The target was a bacterial cupin type-2 domain-containing protein.

Target sequence: MSHKTDAVLLQPSQMKERIPGPGGERFHIGLLRGELQVELYVPENEDLQKPHSRDECYVVIQGSGRFVMGDQIVPFEAGDFLFVPAGMEHRFIDFGDRLEAWVIFYGPEGGG

Starting nanobody, numbered sequentially along the chain: EVQLVESGGGLVQAGGSLRLSCVASGITIEDDSMAWYRQPPGNERDWVATILGEELKYADSVKGRFTVSRDNAKNTLYLQMNSLEPEDTATYYCWDDFRRIWGQGTLVTVSS

The predicted pose of the binder on its target:
């Protein structure tokens, strides 16, 4: 969860200490401000996410594998940027225990 | 349009009870990991309870007093809150973990 701040630095090493979350979540929300939500996402074994209602970006911090985006399956590696429009089926597959990614939700429900 | 809409909040005296509802539209929540969070005034949004299938998890601060449940026929998530304390005062949010959707929140105020 975001704190009342002006500017912030979010460090994956510190955020990972909060994963799994208390409900077993494999993500930690580091910033929640208006229509902006930033998470560290650390899926384990299986990525069970479903289509999201907002546009979202991933920045892969660590790990490699494949990513399902709609009807496509593409390889990814650390440093890659992924954009997924609202409503599109997506998930990481064929990844190990070392996958870490920033997730940035931005904009209105239903997407831009 | 996909949305989660909470209701049932209000002013209640300590020791009282409230039942919160979260009605989902545009999605079916039956197979999703669903949660309640709460945000006390001036503080971070805190995890309260999670339901996935038949598995229920609760924050220590609410265990034994709050019950999360789901009515799949009504596509509705519930939070039964008993033995309310002033520390339970917060805006309560419904959350779909797999789809990363927040509700707009319902305010609960517990007076001493």
């Amino acid at each position: 969860m975001s704190h009342k701040t002006d500017a912030v630095l979010l460090q994956p090493s510190q955020m990972k200490e909060r994963i799994p979350g208390p409900g077993g979540e494999r993500f930690h929300i580091g910033l929640l401000r208006g229509e902006l939500q930033v998470e560290l996402y650390v899926p384990e074994n299986e990525d069970l996410q479903k289509p999201h209602s907002r546009d979202e970006c991933y920045v892969v911090i660590q790990g490699s594998g494949r990513f399902v985006m709609g009807d496509q399956i593409v390889p990814f590696e650390a440093g890659d940027f992924l954009f997924v429009p609202a409503g599109m089926e997506h998930r990481f597959i064929d990844f190990g225990d070392r996958l870490e990614a920033w997730v940035i939700f931005y904009g209105p429900e239903g997407g831009g | 349009e996909v949305q989660l809409v909470e209701s049932g909040g209000g002013l209640v005296q300590a020791g009282g009870s409230l039942r919160l509802s979260c009605v989902a539209s545009g999605i079916t929540i039956e197979d999703d990991s669903m949660a309640w969070y709460r945000q006390p005034p001036g503080n971070e949004r805190d995890w309260v309870a999670t339901i996935l299938g038949e598995e229920l998890k609760y924050a220590d601060s609410v265990k034994g007093r709050f019950t999360v449940s789901r009515d799949n026929a009504k596509n509705t998530l519930y939070l039964q809150m008993n033995s309310l304390e002033p520390e339970d005062t917060a805006t309560y949010y419904c959350w779909d973990d797999f789809r990363r959707i927040w509700g707009q929140g319902t305010l609960v105020t517990v007076s001493s």

All structures and binding effects reported here were predicted by computation, and none was measured in a laboratory.

## Mutant 1: R100G

R100G was predicted to reduce affinity relative to the starting design, which remained the running best. In the binder's CDR3 loop, R100 had lain against target F27, E39, H52 and F105 and formed a salt bridge with E39. With glycine, the binder could not be placed reliably, probably because both the charge pairing and the packing were gone.

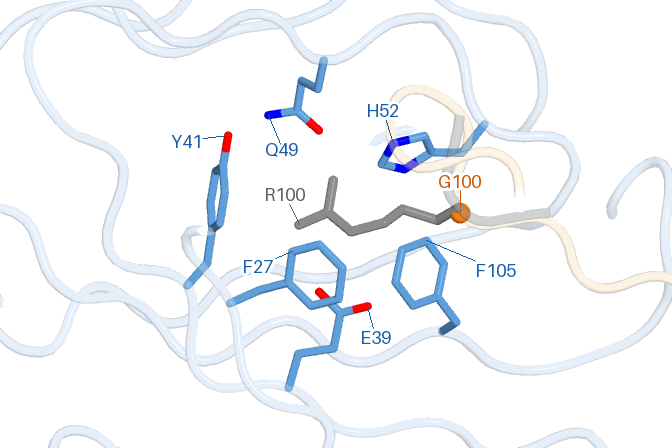
R100G overlaid on the earlier pose near target F27, E39, H52 and F105, with the old side chain gray, the new residue orange and target residues blue. Each close-up shows one of several predicted models, with close polar atoms joined by dashes; the description keeps to bonds found in a majority of the models.

## Mutant 2: R99N

R99N appeared to compromise predicted binding. The CDR3 arginine had rested against target K50 despite their shared positive charge. Asparagine removed that pairing, yet no dependable complex emerged, suggesting that the longer side chain's packing was worth more than relief from repulsion.

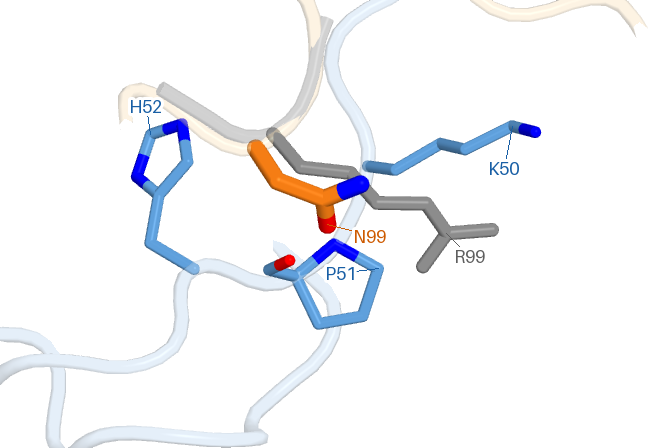
R99N beside target K50, P51 and H52.

## Mutant 3: F98Y

The computed effect of F98Y on binding was about neutral, and the swap was not kept. Like phenylalanine, tyrosine at this CDR3 position touched target L48 and K50 and made backbone hydrogen bonds to K50 and H52. Its hydroxyl added no new interaction.

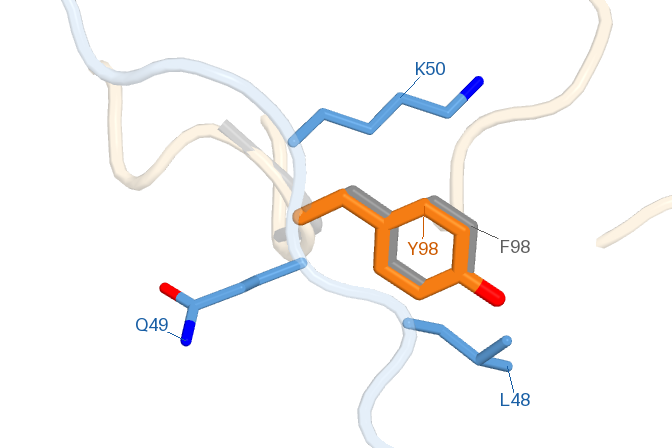
F98Y beside target L48, Q49 and K50.

## Mutant 4: D32E

With D32E, engagement of the target was expected to be preserved, and the running best stayed unchanged. The longer acid retained the salt bridge from CDR1 to target K50, although binder K57 lost contact with target G23. Either acid seemed able to reach the flexible lysine.

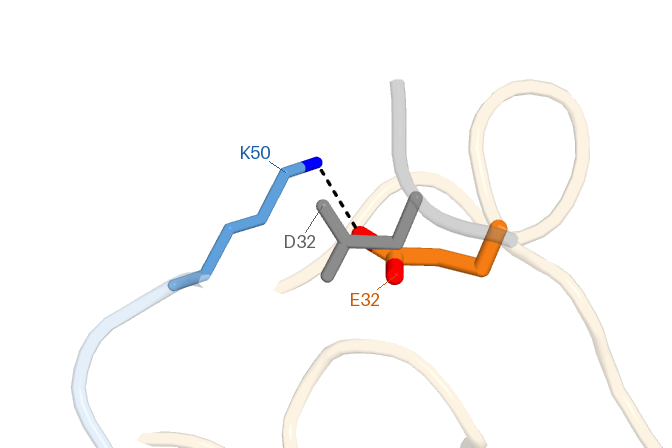
D32E beside target K50.

## Mutant 5: F98L/R99G/R100L

F98L/R99G/R100L was classed as affinity-reducing in the prediction, and its placement was uncertain. The swaps replaced the ring against target L48 and K50, the arginine along K50 and the arginine paired with target E39. Leucine could not supply that salt bridge, but the individual costs were not separable.

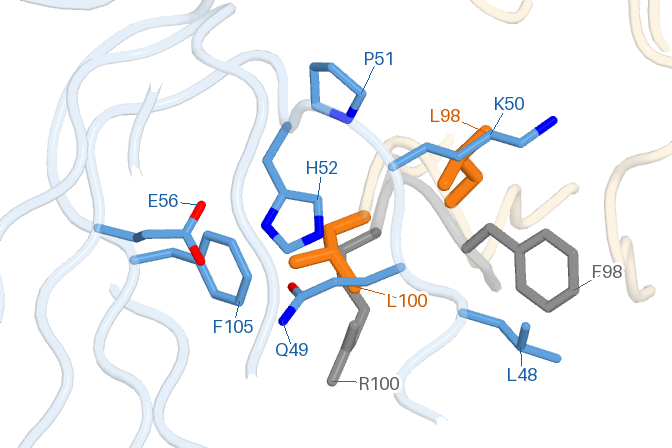
R100L and F98L overlaid on the earlier pose near target L48, K50, H52 and F105.

## Mutant 6: T50S/D97G/R100Q

In the modelling, T50S/D97G/R100Q appeared to weaken binding, leaving no clear binding mode. Binder T50 in CDR2 had only grazed target G23, while D97 in CDR3 had rested on target F27. Glycine removed that side chain, and glutamine lacked R100's charge for target E39. Either loss could have contributed.

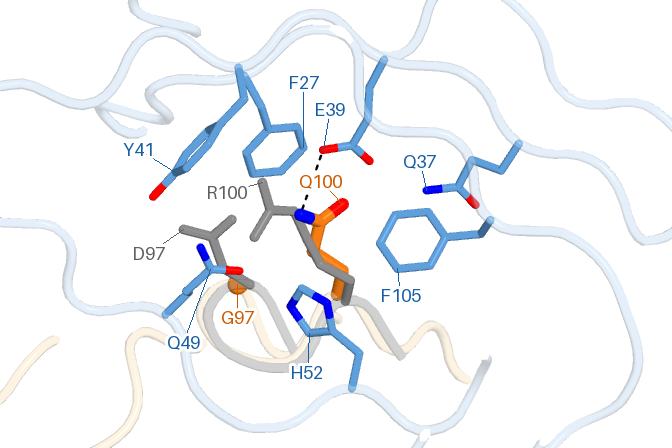
R100Q and D97G near target F27, E39, H52 and F105.

## Mutant 7: D97R/R100K/I101L

The predicted effect of D97R/R100K/I101L was negative, with no settled pose. Lysine kept the charge facing target E39 but lacked arginine's flat guanidinium group, which stacks well against rings. The mutant also put a long cation where D97 had met target F27 and altered I101, a CDR3 residue that had only brushed target S53. Whether lysine alone would serve remained open.

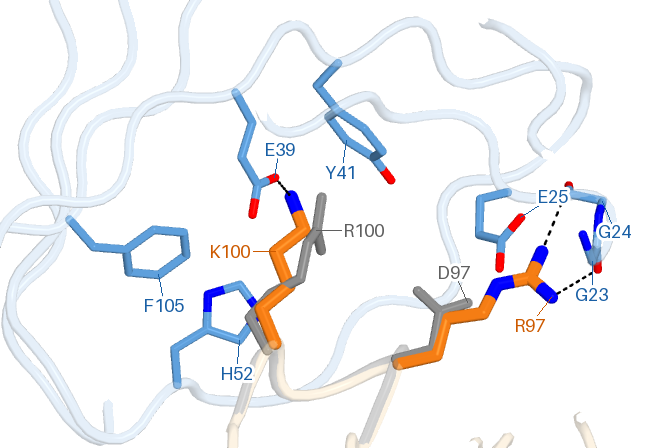
R100K and D97R near target E25, E39, H52 and F105.

## Mutant 8: D32F/F98D/R99P

A binder carrying D32F/F98D/R99P was expected to engage the target less well, and it could not be positioned with confidence. All three original residues had contacted target K50. Phenylalanine removed the salt bridge, aspartate replaced the ring, and proline constrained the CDR3 backbone. No single swap could be blamed.

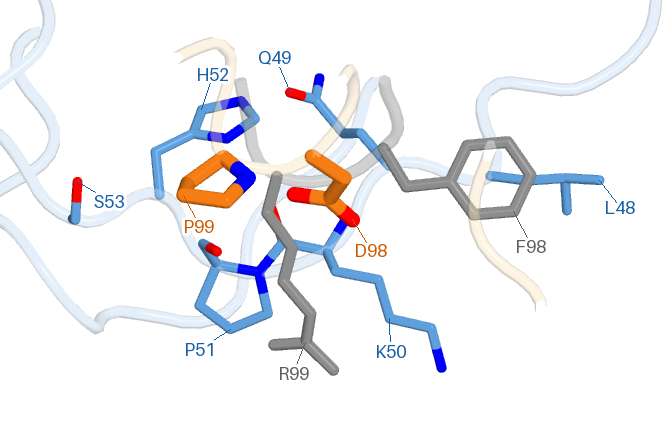
F98D and R99P near target L48, K50 and H52.

## Mutant 9: D32P/F98H/R99N

D32P/F98H/R99N was predicted to lower affinity, and the modelled complex was unreliable. The binder's contacts with target K50 were again altered, including removal of the acid at position 32. Since R99N had been unfavorable alone, the result said little about proline or histidine.

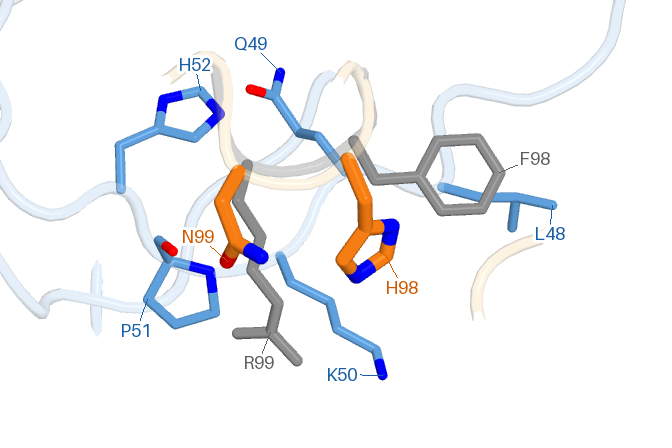
F98H and R99N near target L48, K50 and H52.

## Mutant 10: T50R/D97I/R100Y

T50R/D97I/R100Y appeared to impair computed binding and yielded no credible pose. It introduced a bulky cation near target G23 and a branched hydrocarbon at the contact with target F27. Tyrosine might have suited the rings around binder position 100 but could not form a salt bridge with target E39, one plausible contributor.

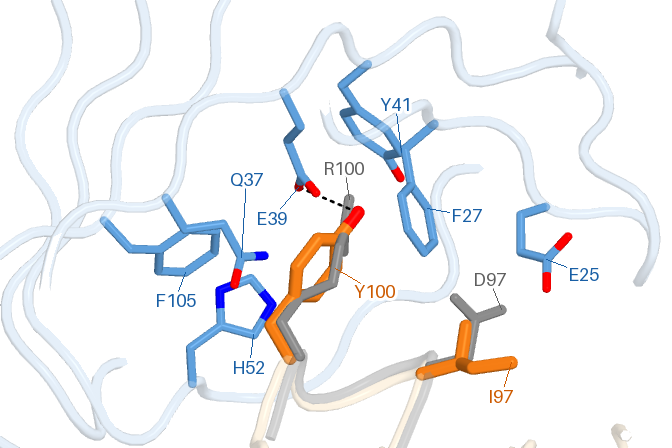
R100Y and D97I near target E25, F27, E39 and F105.

## Mutant 11: D31W/W95I/R100S

The modelled effect of D31W/W95I/R100S was unfavorable, and the binder's position became ambiguous. D31 in CDR1 had made only marginal contact with target K50, whereas the CDR3 residues W95 and R100 had both leaned on target F27. Shrinking both probably left that ring poorly covered, besides removing the charge partner of target E39.

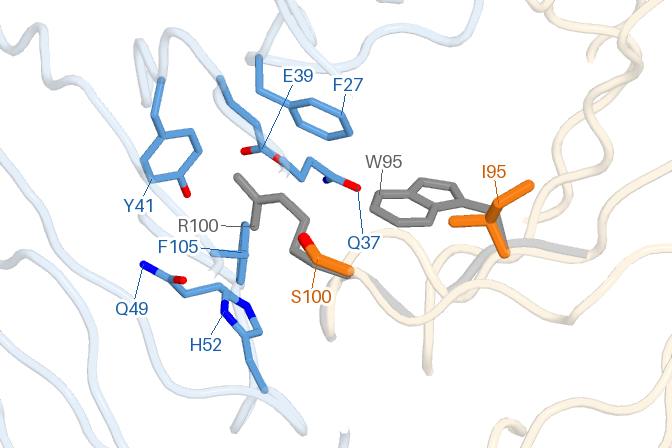
R100S and W95I overlaid on the earlier pose near target F27, E39 and F105.

## Mutant 12: T50D/D97Y/F98Y

With T50D/D97Y/F98Y, engagement was expected to suffer, and no trustworthy pose was found. F98Y had been neutral alone, which pointed toward the other swaps. The new acid near target G23 might have been repelled by target E25, or a tyrosine might have been too large for D97's place against target F27.

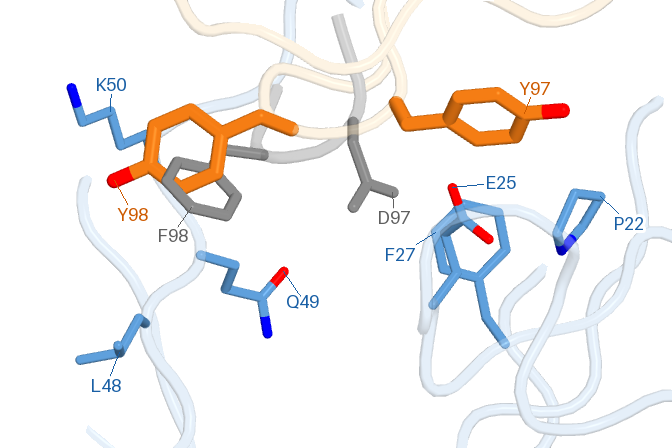
F98Y and D97Y near target E25, F27, L48 and K50.

## Mutant 13: D32L

D32L was computed to be affinity-reducing. Leucine is close to aspartate in size but could not form the salt bridge with target K50, and the pose was no longer well defined. Together with the neutral D32E, this suggested that negative charge mattered more here than exact length.

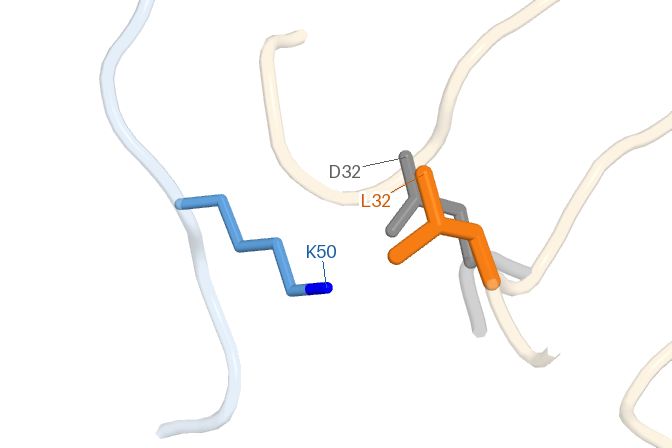
D32L overlaid on the earlier pose beside target K50.

## Mutant 14: I101Q

I101Q appeared to boost predicted binding and became the running best. Where isoleucine had scarcely reached target S53, glutamine formed hydrogen bonds with S53 and E109. An amide, which can both donate and accept hydrogen bonds, evidently suited these polar loop residues better than a hydrocarbon.

Elsewhere, binder R45 gained contact with target L32, binder T50 with G23, and binder W95 with I29, while R100 lost its packing against target H52. A small adjustment of the whole interface may therefore have contributed.

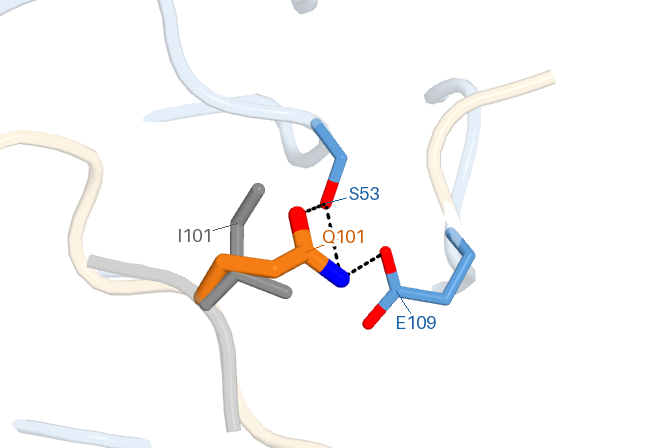
I101Q beside target S53 and E109.

## Mutant 15: T50V/K57W/D97N

The predicted effect of T50V/K57W/D97N, made on the I101Q design, was strongly positive, and all three swaps entered the running best. In CDR2, binder T50 and K57 had both touched target G23. Valine now sat against target P22, while tryptophan covered P22 and G23 and formed a hydrogen bond to the P22 backbone. Proline and glycine offer an uncharged surface with exposed backbone, a good match for an indole ring.

In CDR3, D97 had lain on target F27 with its charge close to that of target E25. Asparagine kept the F27 contact and both touched and hydrogen-bonded to E25, apparently turning repulsion into attraction. Binder R100 lost a contact with target Y41. The gain could not be divided among the swaps.

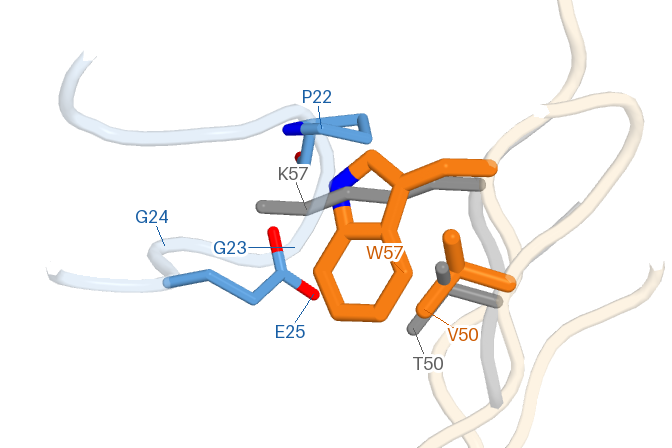
K57W and T50V beside target P22, G23, G24 and E25.

## Mutant 16: R99M

Adding R99M was expected to impair engagement, and the running best was retained. Methionine lay against target K50 as arginine had, without the like-charge pairing. These contacts did not explain the decline.

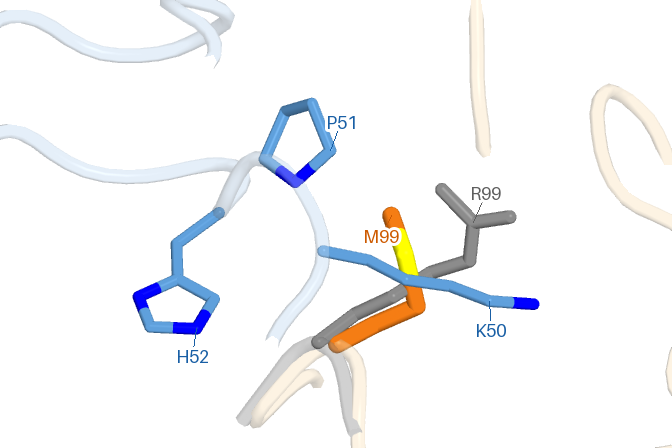
R99M beside target K50, P51 and H52.

## Mutant 17: L52K/F98D/R99M

L52K/F98D/R99M was predicted to enhance affinity and was carried forward as the running best. Binder L52 in CDR2 had made no consistent contact, whereas lysine donated a hydrogen bond to the backbone of target G23. D98 stayed against target K50 but exchanged F98's backbone hydrogen bond with that residue for one to target H52. M99 also remained against K50.

F98D/R99M made the loop more negative beside the lysine, which may have helped, although D98 formed no salt bridge. Since R99M alone had been unfavorable, the gain presumably came from one or both of the other swaps, or from the combination. F98D had also appeared in unfavorable mutant 8, with different partners and on the starting design.

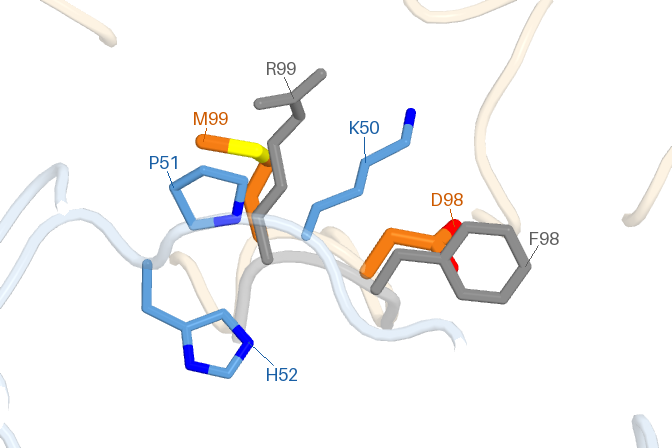
R99M and F98D beside target K50, P51 and H52.

## Mutant 18: S33D

S33D appeared to compromise modelled binding and was not kept. The CDR1 serine had been in slight contact with target E25, and aspartate made no lasting contact, possibly because the two acids repelled each other. Binder W47 gained contact with E25, but W57 lost its hydrogen bond to target P22 and its packing on G23, and D98 lost its backbone hydrogen bond to target H52.

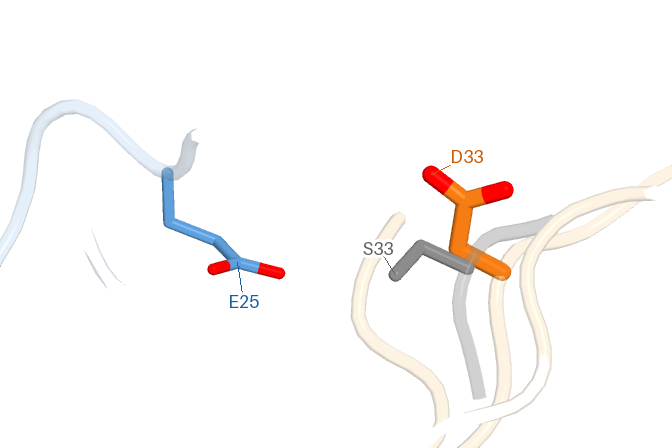
S33D beside target E25.

## Final design

The best design overall was mutant 17, carrying T50V/L52K/K57W/D97N/F98D/R99M/I101Q. It was predicted to bind far better than the starting nanobody, with a confidently modelled interface.

Final sequence: EVQLVESGGGLVQAGGSLRLSCVASGITIEDDSMAWYRQPPGNERDWVAVIKGEELWYADSVKGRFTVSRDNAKNTLYLQMNSLEPEDTATYYCWDNDMRQWGQGTLVTVSS

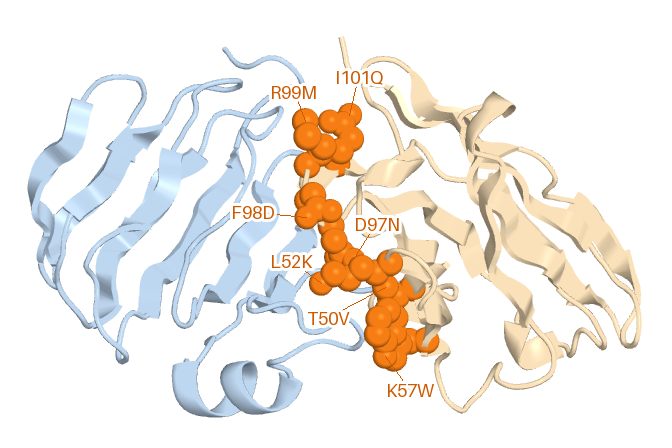
The final complex, with the target pale blue, the binder pale orange and the side chains that differ from the start as orange spheres.

## What the predictions favored

The predictions favored keeping two charge pairs: binder R100 with target E39, set among F27, H52 and F105, and an acid at binder position 32 with target K50. Every mutant that replaced R100 or removed that acid fared worse, although only R100G and D32L isolated those losses.

Around these anchors, the favored design placed V50 and W57 against target P22 and K52 at the G23 backbone. It used neutral amides at polar sites, with N97 meeting target E25 and Q101 meeting S53. Binder W95 covered target F27 and I29. The framework, never varied, also contributed: R45 and W102 met target L32, W102 met I29 and Q37, W47 met P22, and D46 paired with R18.

Beside target K50, binder position 98 accepted either phenylalanine or tyrosine, while D98 and M99 were favored only together with K52. The predictions argued against placing acids near target E25, shortening binder residue 99, or removing its charge in isolation.